# A minibinder for a bacterial acetyltransferase family protein

Our target is a bacterial acetyltransferase family protein.

Here is its sequence: MWKLDIDQDTQLKLLELKDAEMLFALVDSCRPYLRQWLPWIDATQTVDNSRQFIEFGLQKFAANNGLEAGIWYKGQLAGVIGLHYIDRTNKKTSIGYWLAEPFQGYGLMTKACRALISYVFEQLQLNRVEIRVAVDNGKSRAIPERLGFVNEGVVREVEWLYDHFVDHIVYGMLAKEWA

And here is the starting minibinder: HLTVRQRRRIAEQYERQARRVLAFVDDPSLERLFRIFRRRLDAFDRALARAEGDEPSAALARAYDRVVNAFFRFMNEYYRRYVGGYGFSDFDER

Predicted complex (target, then binder):
Amino acid sequence: MWKLDIDQDTQLKLLELKDAEMLFALVDSCRPYLRQWLPWIDATQTVDNSRQFIEFGLQKFAANNGLEAGIWYKGQLAGVIGLHYIDRTNKKTSIGYWLAEPFQGYGLMTKACRALISYVFEQLQLNRVEIRVAVDNGKSRAIPERLGFVNEGVVREVEWLYDHFVDHIVYGMLAKEWA
Amino acid sequence: HLTVRQRRRIAEQYERQARRVLAFVDDPSLERLFRIFRRRLDAFDRALARAEGDEPSAALARAYDRVVNAFFRFMNEYYRRYVGGYGFSDFDER
């Protein structure tokens, strides 16, 4: 199965149907934290919801149109990182991610993004990676900024988040810029 | 690589899947994305009508890729709004 070994304690593994119970439990344990910026928390009410997400991710992977991977730290599922789509005509993709609250502070998401971006440029031979972040989510903005992404501008009121609109920043990275 | 016949079968499956979602939810944003998907599927159908044999032309392959892109935009939006698990950035404390 698809995986990326990052270091002794950390790996990315394609989410599989057997992970559905663990994924749901992780989301359920962190609802107030994750709800701050993730619009789907209230809709995720059962293991079957998480299973459907995994099934969709596997469908994308089989179609060469994306992937959804678990971030595993010391054998525990810590969060999710994925390629929302793979546009082979324009050689680009977009990365999305979240990390459960207990797994903050270990540098996991920066490591995960670095590994996935390298995979995108080196193995998939794409040209461009995008990360979109809500403007006011300063913590999540720190990831692409730390990795050297270019702030390419604001898309105003692009997302409805429970009871209000949020703006997104588009961060871009080109293959020639990735060292 | 996928043959012409395989691409046609997959596109038909995608249409059925998208229609099941629309039957389940009443959402103008999804309806708009479905109309885009429908238009691209119509263009792919026209490329299919011109195909000779099972080896795809560059034009047919491109039309198919546009169908796939539109399908997954539609389904990603459905999952983002109604099913969950879809990720946006979250902070790693330093």
């Amino acid at each position: 199965m698809w995986k990326l070994d990052i270091d002794q304690d950390t790996q990315l593994k394609l989410l599989e149907l057997k992970d559905a119970e663990m994924l749901f439990a992780l989301v359920d344990s962190c609802r107030p934290y994750l709800r701050q910026w993730l619009p789907w928390i209230d809709a995720t009410q059962t293991v079957d919801n998480s299973r459907q997400f995994i099934e969709f991710g596997l469908q994308k992977f089989a179609a060469n149109n994306g992937l959804e991977a678990g971030i595993w730290y010391k054998g525990q599922l810590a969060g999710v990182i994925g390629l929302h789509y793979i546009d082979r005509t324009n050689k680009k993709t977009s990365i999305g991610y979240w990390l459960a609250e207990p797994f903050q502070g270990y540098g996991l998401m920066t490591k995960a993004c670095r590994a996935l971006i390298s995979y995108v440029f080196e193995q998939l031979q794409l040209n461009r990676v995008e990360i979109r972040v809500a403007v006011d989510n300063g913590k999540s903005r720190a990831i692409p900024e730390r990795l050297g992404f270019v702030n390419e501008g604001v898309v105003r009121e692009v997302e409805w988040l429970y009871d209000h609109f949020v703006d997104h920043i588009v961060y871009g990275m080109l293959a020639k810029e990735w060292a | 690589h996928l043959t012409v016949r395989q691409r046609r079968r997959i596109a038909e499956q995608y249409e059925r899947q998208a229609r099941r979602v629309l039957a389940f939810v009443d959402d103008p944003s999804l309806e708009r994305l479905f109309r885009i998907f429908r238009r691209r599927l119509d263009a792919f159908d026209r490329a299919l009508a011109r195909a000779e044999g099972d080896e795809p032309s560059a034009a047919l392959a491109r039309a198919y890729d546009r169908v796939v892109n539109a399908f997954f935009r539609f389904m990603n939006e459905y999952y983002r709004r109604y099913v969950g698990g879809y990720g946006f950035s979250d902070f790693d404390e330093r």

Nobody has measured binding here; every structure and outcome we discuss is a computed prediction.

## The binder's helices and tail loop

Trial 1 puts alanine in place of Tyr14, in the binder's first helix, and tyrosine in place of Asp90, in its tail loop. Of the two, the start and this variant, the better predicted binder is the start. Neither has a reliable placement on the target, so contacts cannot tell us why. The start remains our running best.

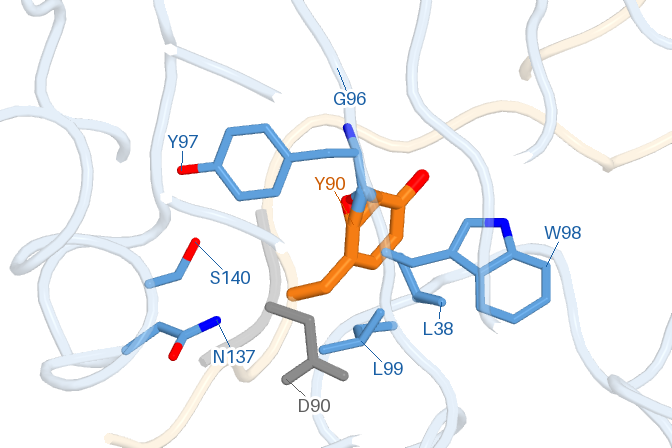
Tyrosine in place of binder Asp90, with the old side chain gray, the new one orange, and target residues including Leu38, Tyr97 and Trp98 blue. Only one of the repeated predictions is pictured each time, with dashes for its possible hydrogen bonds; a bond that most other predictions lack is treated as absent in the text.

Trial 2 puts alanine in place of Asp65, in the binder's third helix, and isoleucine in place of Phe91, in the loop. The variant's predicted affinity is lower than that of the running best. Its position is again too uncertain to suggest a cause, and we keep neither mutation.

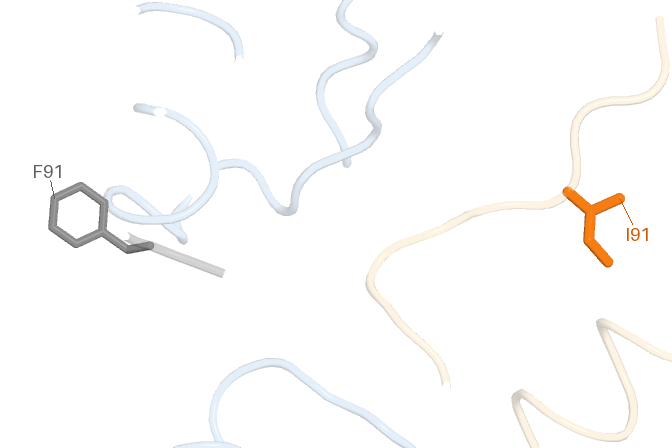
Isoleucine in place of binder Phe91, with the old binder overlaid on the new pose and no target residue near enough to draw.

Trial 3 puts valine in place of Phe72 and glutamine in place of Tyr79, both in the binder's third helix. This variant is modelled as a weaker binder than the running best. Two aromatic rings are gone, but without a dependable pose we cannot say what they touch. We stay with the start.

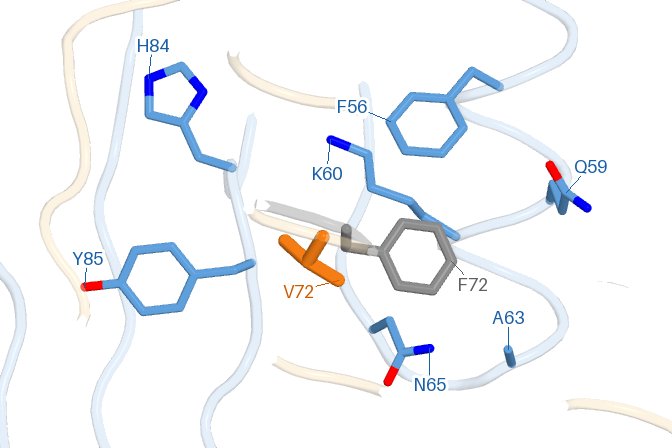
Valine in place of binder Phe72, with target Phe56, Gln59, Lys60, Ala63 and Asn65.

Trial 4 gives the binder phenylalanine in place of Tyr79 and, in the loop, leucine in place of Tyr86. In this model, the pair appears to leave it far better at binding, and both mutations carry forward.

An uncertain placement now becomes a well-defined one. Binder Phe79 rests against target Gln52, Phe53 and Phe56. Binder Leu86 nestles among target Glu68, Val80, Ile81, Gly82, His84 and Gly96, while its backbone hydrogen bonds to target Trp40. Plausibly, a ring without a hydroxyl suits the two target phenylalanines, and leucine fits where tyrosine is too bulky. This trial cannot divide the credit.

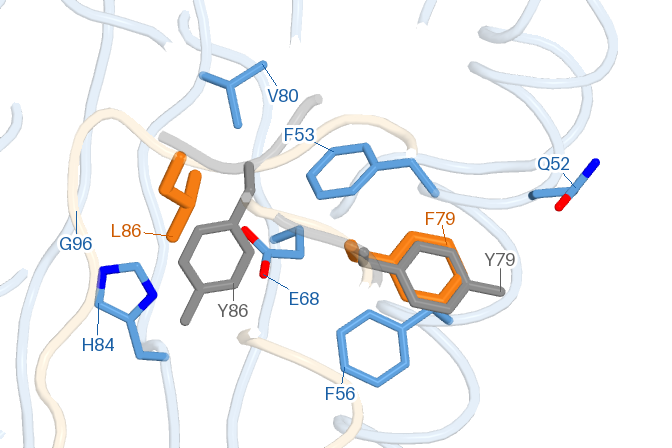
Leucine in place of binder Tyr86 and phenylalanine in place of Tyr79, with target Phe53, Phe56, Glu68 and His84.

## Around target Phe56 and along the loop

Trial 5 gives the binder tyrosine in place of Phe72 and valine in place of Asp90. Between this variant and the running best, the prediction favors the running best by a wide margin.

Binder Phe72 lies against target Phe56, Gln59, Lys60, Ala63 and Asn65, and tyrosine keeps all but Gln59. Binder Asp90 hydrogen bonds to target Tyr85 and forms a salt bridge with target Arg132. Valine can do neither and finds no lasting partner, and the binder shifts. Either mutation could be responsible, and both are dropped.

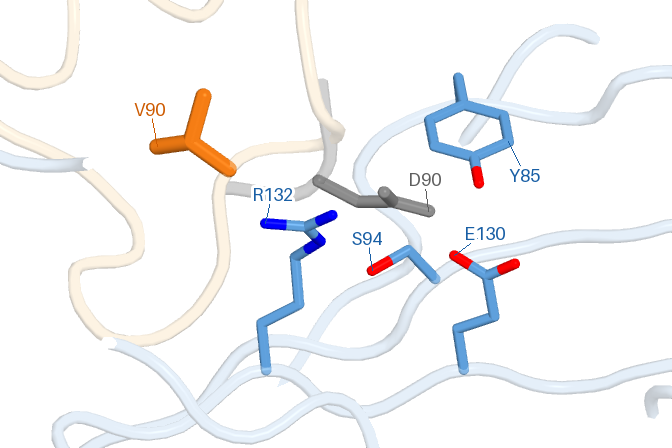
Valine in place of binder Asp90, with target Tyr85, Ser94, Glu130 and Arg132.

Trial 6 makes one mutation in the binder's third helix, phenylalanine in place of Met75. The variant is computed to be a far weaker binder than the running best. Methionine leans on target Phe56, whereas with phenylalanine the binder has no clear placement. Perhaps a flexible chain fits a space that a rigid ring cannot. Methionine stays.

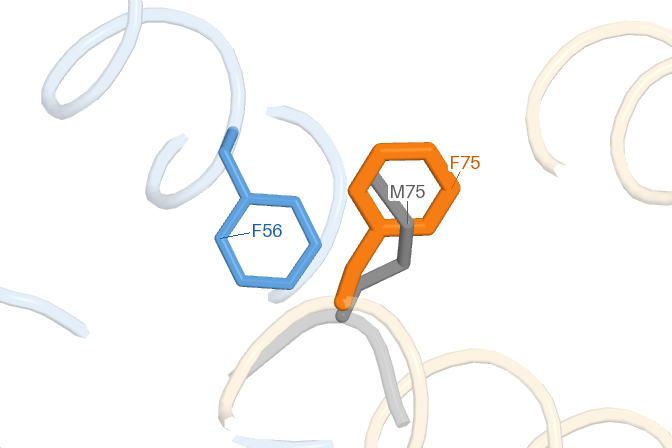
Phenylalanine in place of binder Met75, with target Phe56.

Trial 7 gives the binder glutamine in place of Phe72 and, in the loop, tryptophan in place of Gly87. Predicted affinity is far below that of the running best, so we keep neither.

Binder Gly87 only grazes target Leu38, Gly96, Tyr97 and Trp98, and the variant cannot be placed reliably. Tryptophan may crowd the loop, or glutamine may be a poor substitute for the ring beside target Phe56, or both.

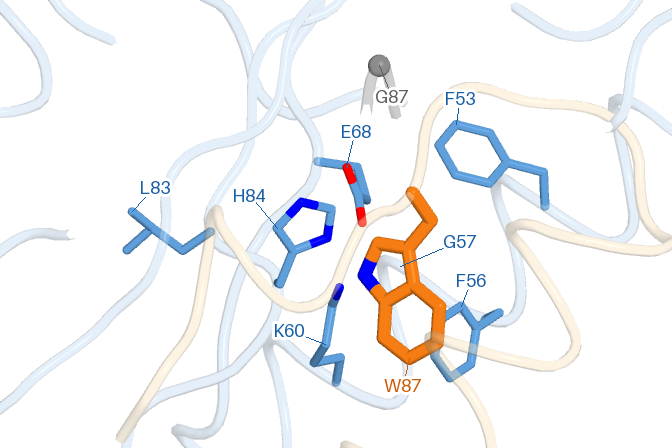
Tryptophan in place of binder Gly87, with the variant overlaid on the earlier pose and target Phe53, Phe56, Glu68 and His84 drawn.

## Loop position 86 and the flanking helix contacts

Trial 8 puts lysine in place of binder Leu86. In this model, that appears to leave the binder worse at binding, and leucine stays.

Lysine keeps leucine's packing partners and adds a salt bridge to target Glu68 and a hydrogen bond to target His84. But it brings positive charge near target Lys60, and the backbone bond to target Trp40 disappears. The binder also shifts, and its Asp90 loses the salt bridge to target Arg132. A new charge pair, it seems, need not repay what is disturbed around it.

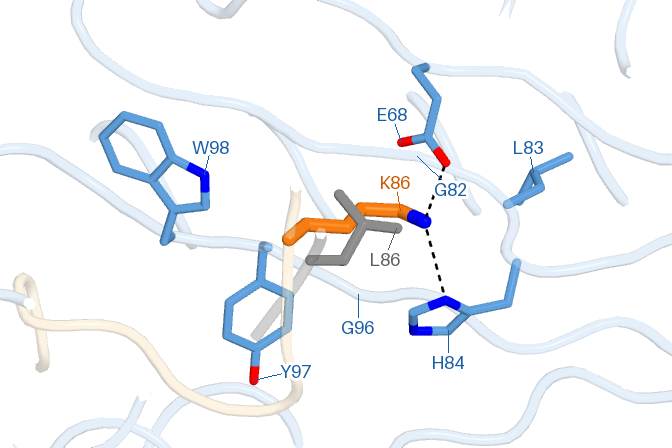
Lysine in place of binder Leu86, with target Glu68, His84, Gly96 and Tyr97.

Trial 9 puts alanine in place of Gln17, in the binder's first helix, and tyrosine in place of Leu86. Of the two designs, the running best is by far the better predicted binder, and we keep it.

Alanine cannot make the hydrogen bond that glutamine offers target Gln59, and tyrosine may overfill leucine's site. With no trustworthy pose for the variant and two mutations at once, we cannot assign the loss.

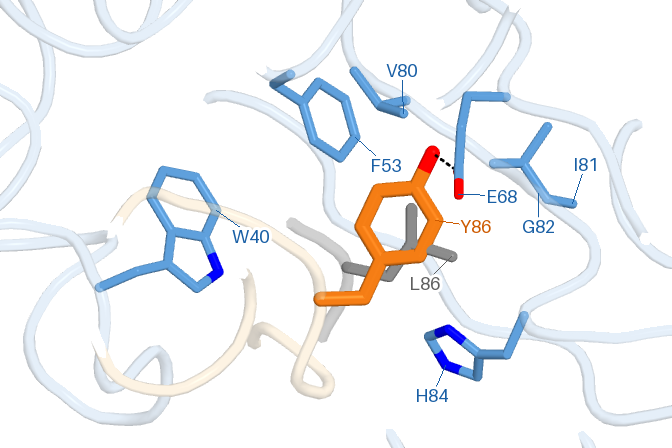
Tyrosine in place of binder Leu86, with target Trp40, Glu68, Val80 and His84.

Trial 10 puts arginine in place of Ser29, in the binder's second helix, and tyrosine in place of Asn69, in its third. The variant's expected affinity is higher, and it becomes the running best.

Where serine has no stable contact, arginine just reaches target Val158. Where asparagine only brushes the surface, tyrosine lies against target Tyr85, Ile86 and Asp87. That broader packing may help, although neither mutation is tested alone. Meanwhile binder Leu86 gains target Phe53 and loses target Glu68, Val80 and Gly82.

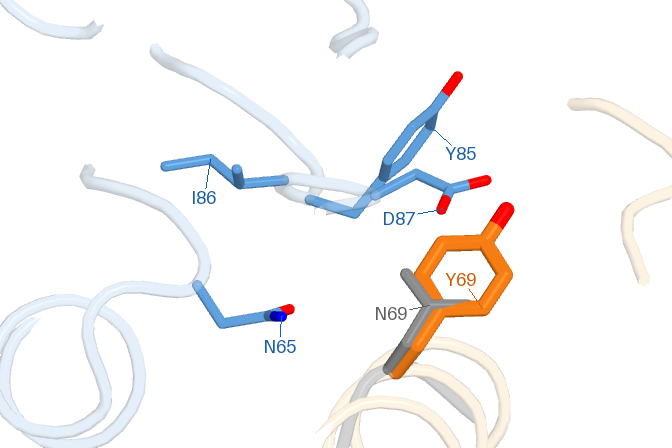
Tyrosine in place of binder Asn69, with target Asn65, Tyr85, Ile86 and Asp87.

Trial 11 tests tyrosine in place of binder Leu86 on its own. This variant is predicted to bind more weakly than the running best, so we set it aside.

Leucine contacts target Phe53 and His84 and holds the backbone bond to target Trp40. Tyrosine loses that bond and merely skims target Leu38, Trp40, Phe53 and Trp98. The large ring probably keeps the loop from seating.

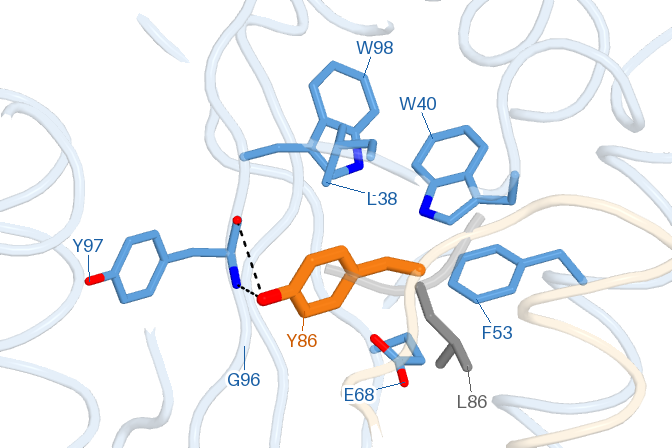
Tyrosine in place of binder Leu86, with target Leu38, Trp40, Phe53 and Trp98.

Trial 12 puts aspartate in place of binder Leu86. In this model, the mutation appears to improve binding, and it joins the running best.

Aspartate gives up target Phe53 but keeps the backbone bond to target Trp40, hydrogen bonds to target His84, and sits against target Gly96 and Glu68. Notice that charge does not explain this: Glu68 is also negative. Lysine bonds to His84 too, so that bond alone seems insufficient. A reading that fits all four residues is that compact leucine and aspartate let the backbone reach Trp40, while longer lysine and tyrosine do not, and that aspartate adds a polar contact within that fit.

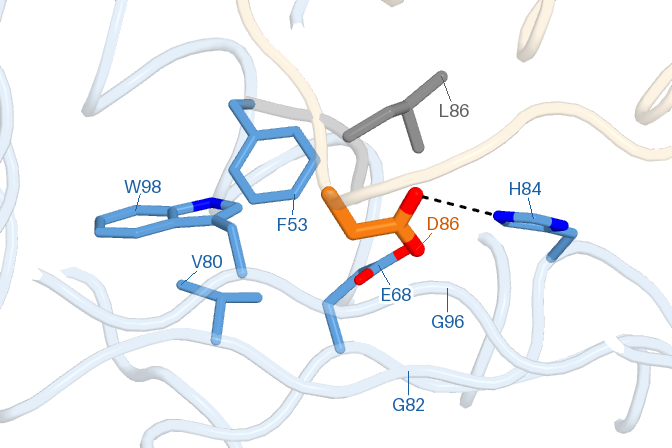
Aspartate in place of binder Leu86, with target Phe53, Glu68, His84 and Gly96.

## The third helix and the loop beside target Arg132

Trial 13 puts threonine in place of Tyr82, late in the binder's third helix, and leucine in place of Phe88, in the loop. Of the two designs, the running best is predicted to bind much better, and it stands.

Both residues at binder position 82 make only glancing contact with target Ala43. Binder Phe88 lies against target Arg132 and Val133; leucine trades Val133 for target His84 and gains a backbone bond to target Ser140. Elsewhere, hydrogen bonds from binder Arg81 to target Trp160 and from binder Val83 to target Thr44 vanish, and binder Asp86 leaves target Gly96. The cost may lie in this wider loosening, whichever mutation causes it.

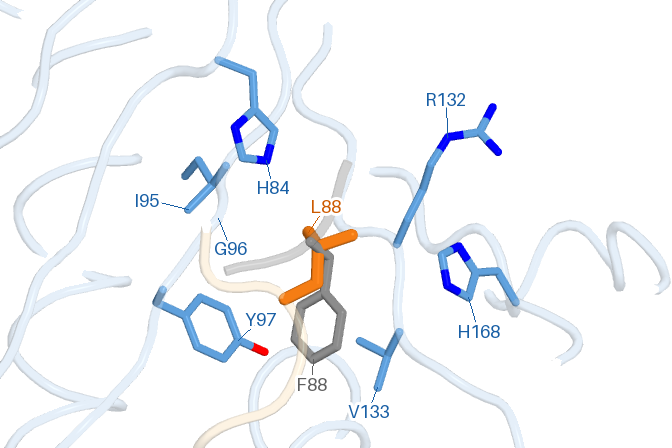
Leucine in place of binder Phe88, with target His84, Arg132 and Val133.

Trial 14 puts isoleucine in place of Arg81, in the binder's third helix, and tyrosine in place of Phe91. Computed affinity falls far below that of the running best, and neither carries forward.

Arginine hydrogen bonds to the backbone of target Trp160, while isoleucine only grazes target Ala43. Binder Phe91 has no consistent partner, and tyrosine there meets target Tyr33. The lost bond may matter, or the new contact may draw the tail out of place.

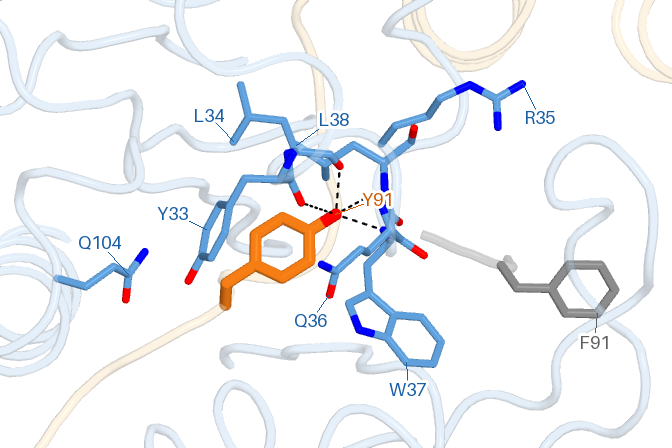
Tyrosine in place of binder Phe91, with the old binder overlaid on the new pose and target Tyr33, Trp37 and Leu38 drawn.

Trial 15 gives the binder glutamate in place of Tyr69 and tryptophan in place of Phe88. This variant is modelled as a far weaker binder than the running best, so we drop it.

Glutamate loses target Tyr85 and Ile86 and sets a negative charge beside target Asp87. Tryptophan keeps target Arg132 but exchanges target Val133 for His168, and binder Asp86 parts from target Glu68. Both repulsion and an oversized ring could contribute.

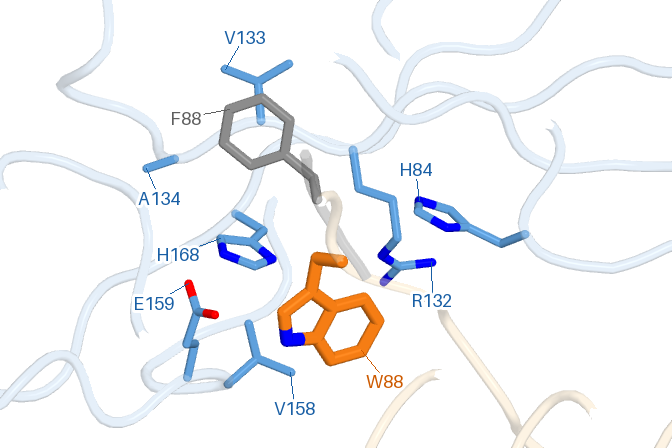
Tryptophan in place of binder Phe88, with target Arg132, Val133 and His168.

## The whole interface

The best design overall comes from trial 12. It carries Arg29, Tyr69, Phe79 and Asp86, and is predicted to bind far better than the start, through a well-defined interface.

Here is its sequence: HLTVRQRRRIAEQYERQARRVLAFVDDPRLERLFRIFRRRLDAFDRALARAEGDEPSAALARAYDRVVYAFFRFMNEYFRRYVGGDGFSDFDER

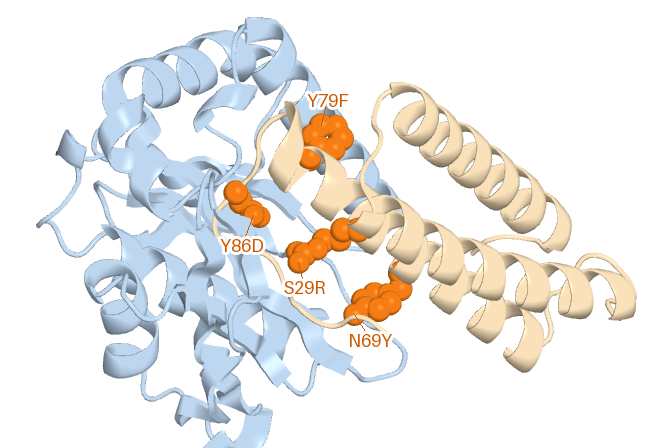
The final complex, with the target pale blue, the binder pale orange, and side chains that differ from the start as orange spheres.

So what does this target want? The predictions favor a hydrophobic face on the binder's third helix, with Phe72, flexible Met75 and Phe79 gathered around target Phe56, and aromatic Tyr69 against target Tyr85, Ile86 and Asp87.

Around that face they favor polar side chains. Binder Gln17 bonds to target Gln59, binder Asn76 to target Lys60 and His84, and binder Arg80 pairs with target Glu159. Binder Arg29 and Arg81 reach the target backbone at Val158 and Trp160, respectively.

In the binder's loop, they favor a compact residue at 86, preferably aspartate, that preserves the backbone bond to target Trp40, and phenylalanine at 88 against target Arg132 and Val133.

They argue most directly against phenylalanine at binder position 75 and lysine or tyrosine at 86. With less certainty, because the mutations come in pairs, they also discourage negative charge at 69, bulk at 87, and replacing binder Phe72, Arg81, Phe88 or Asp90.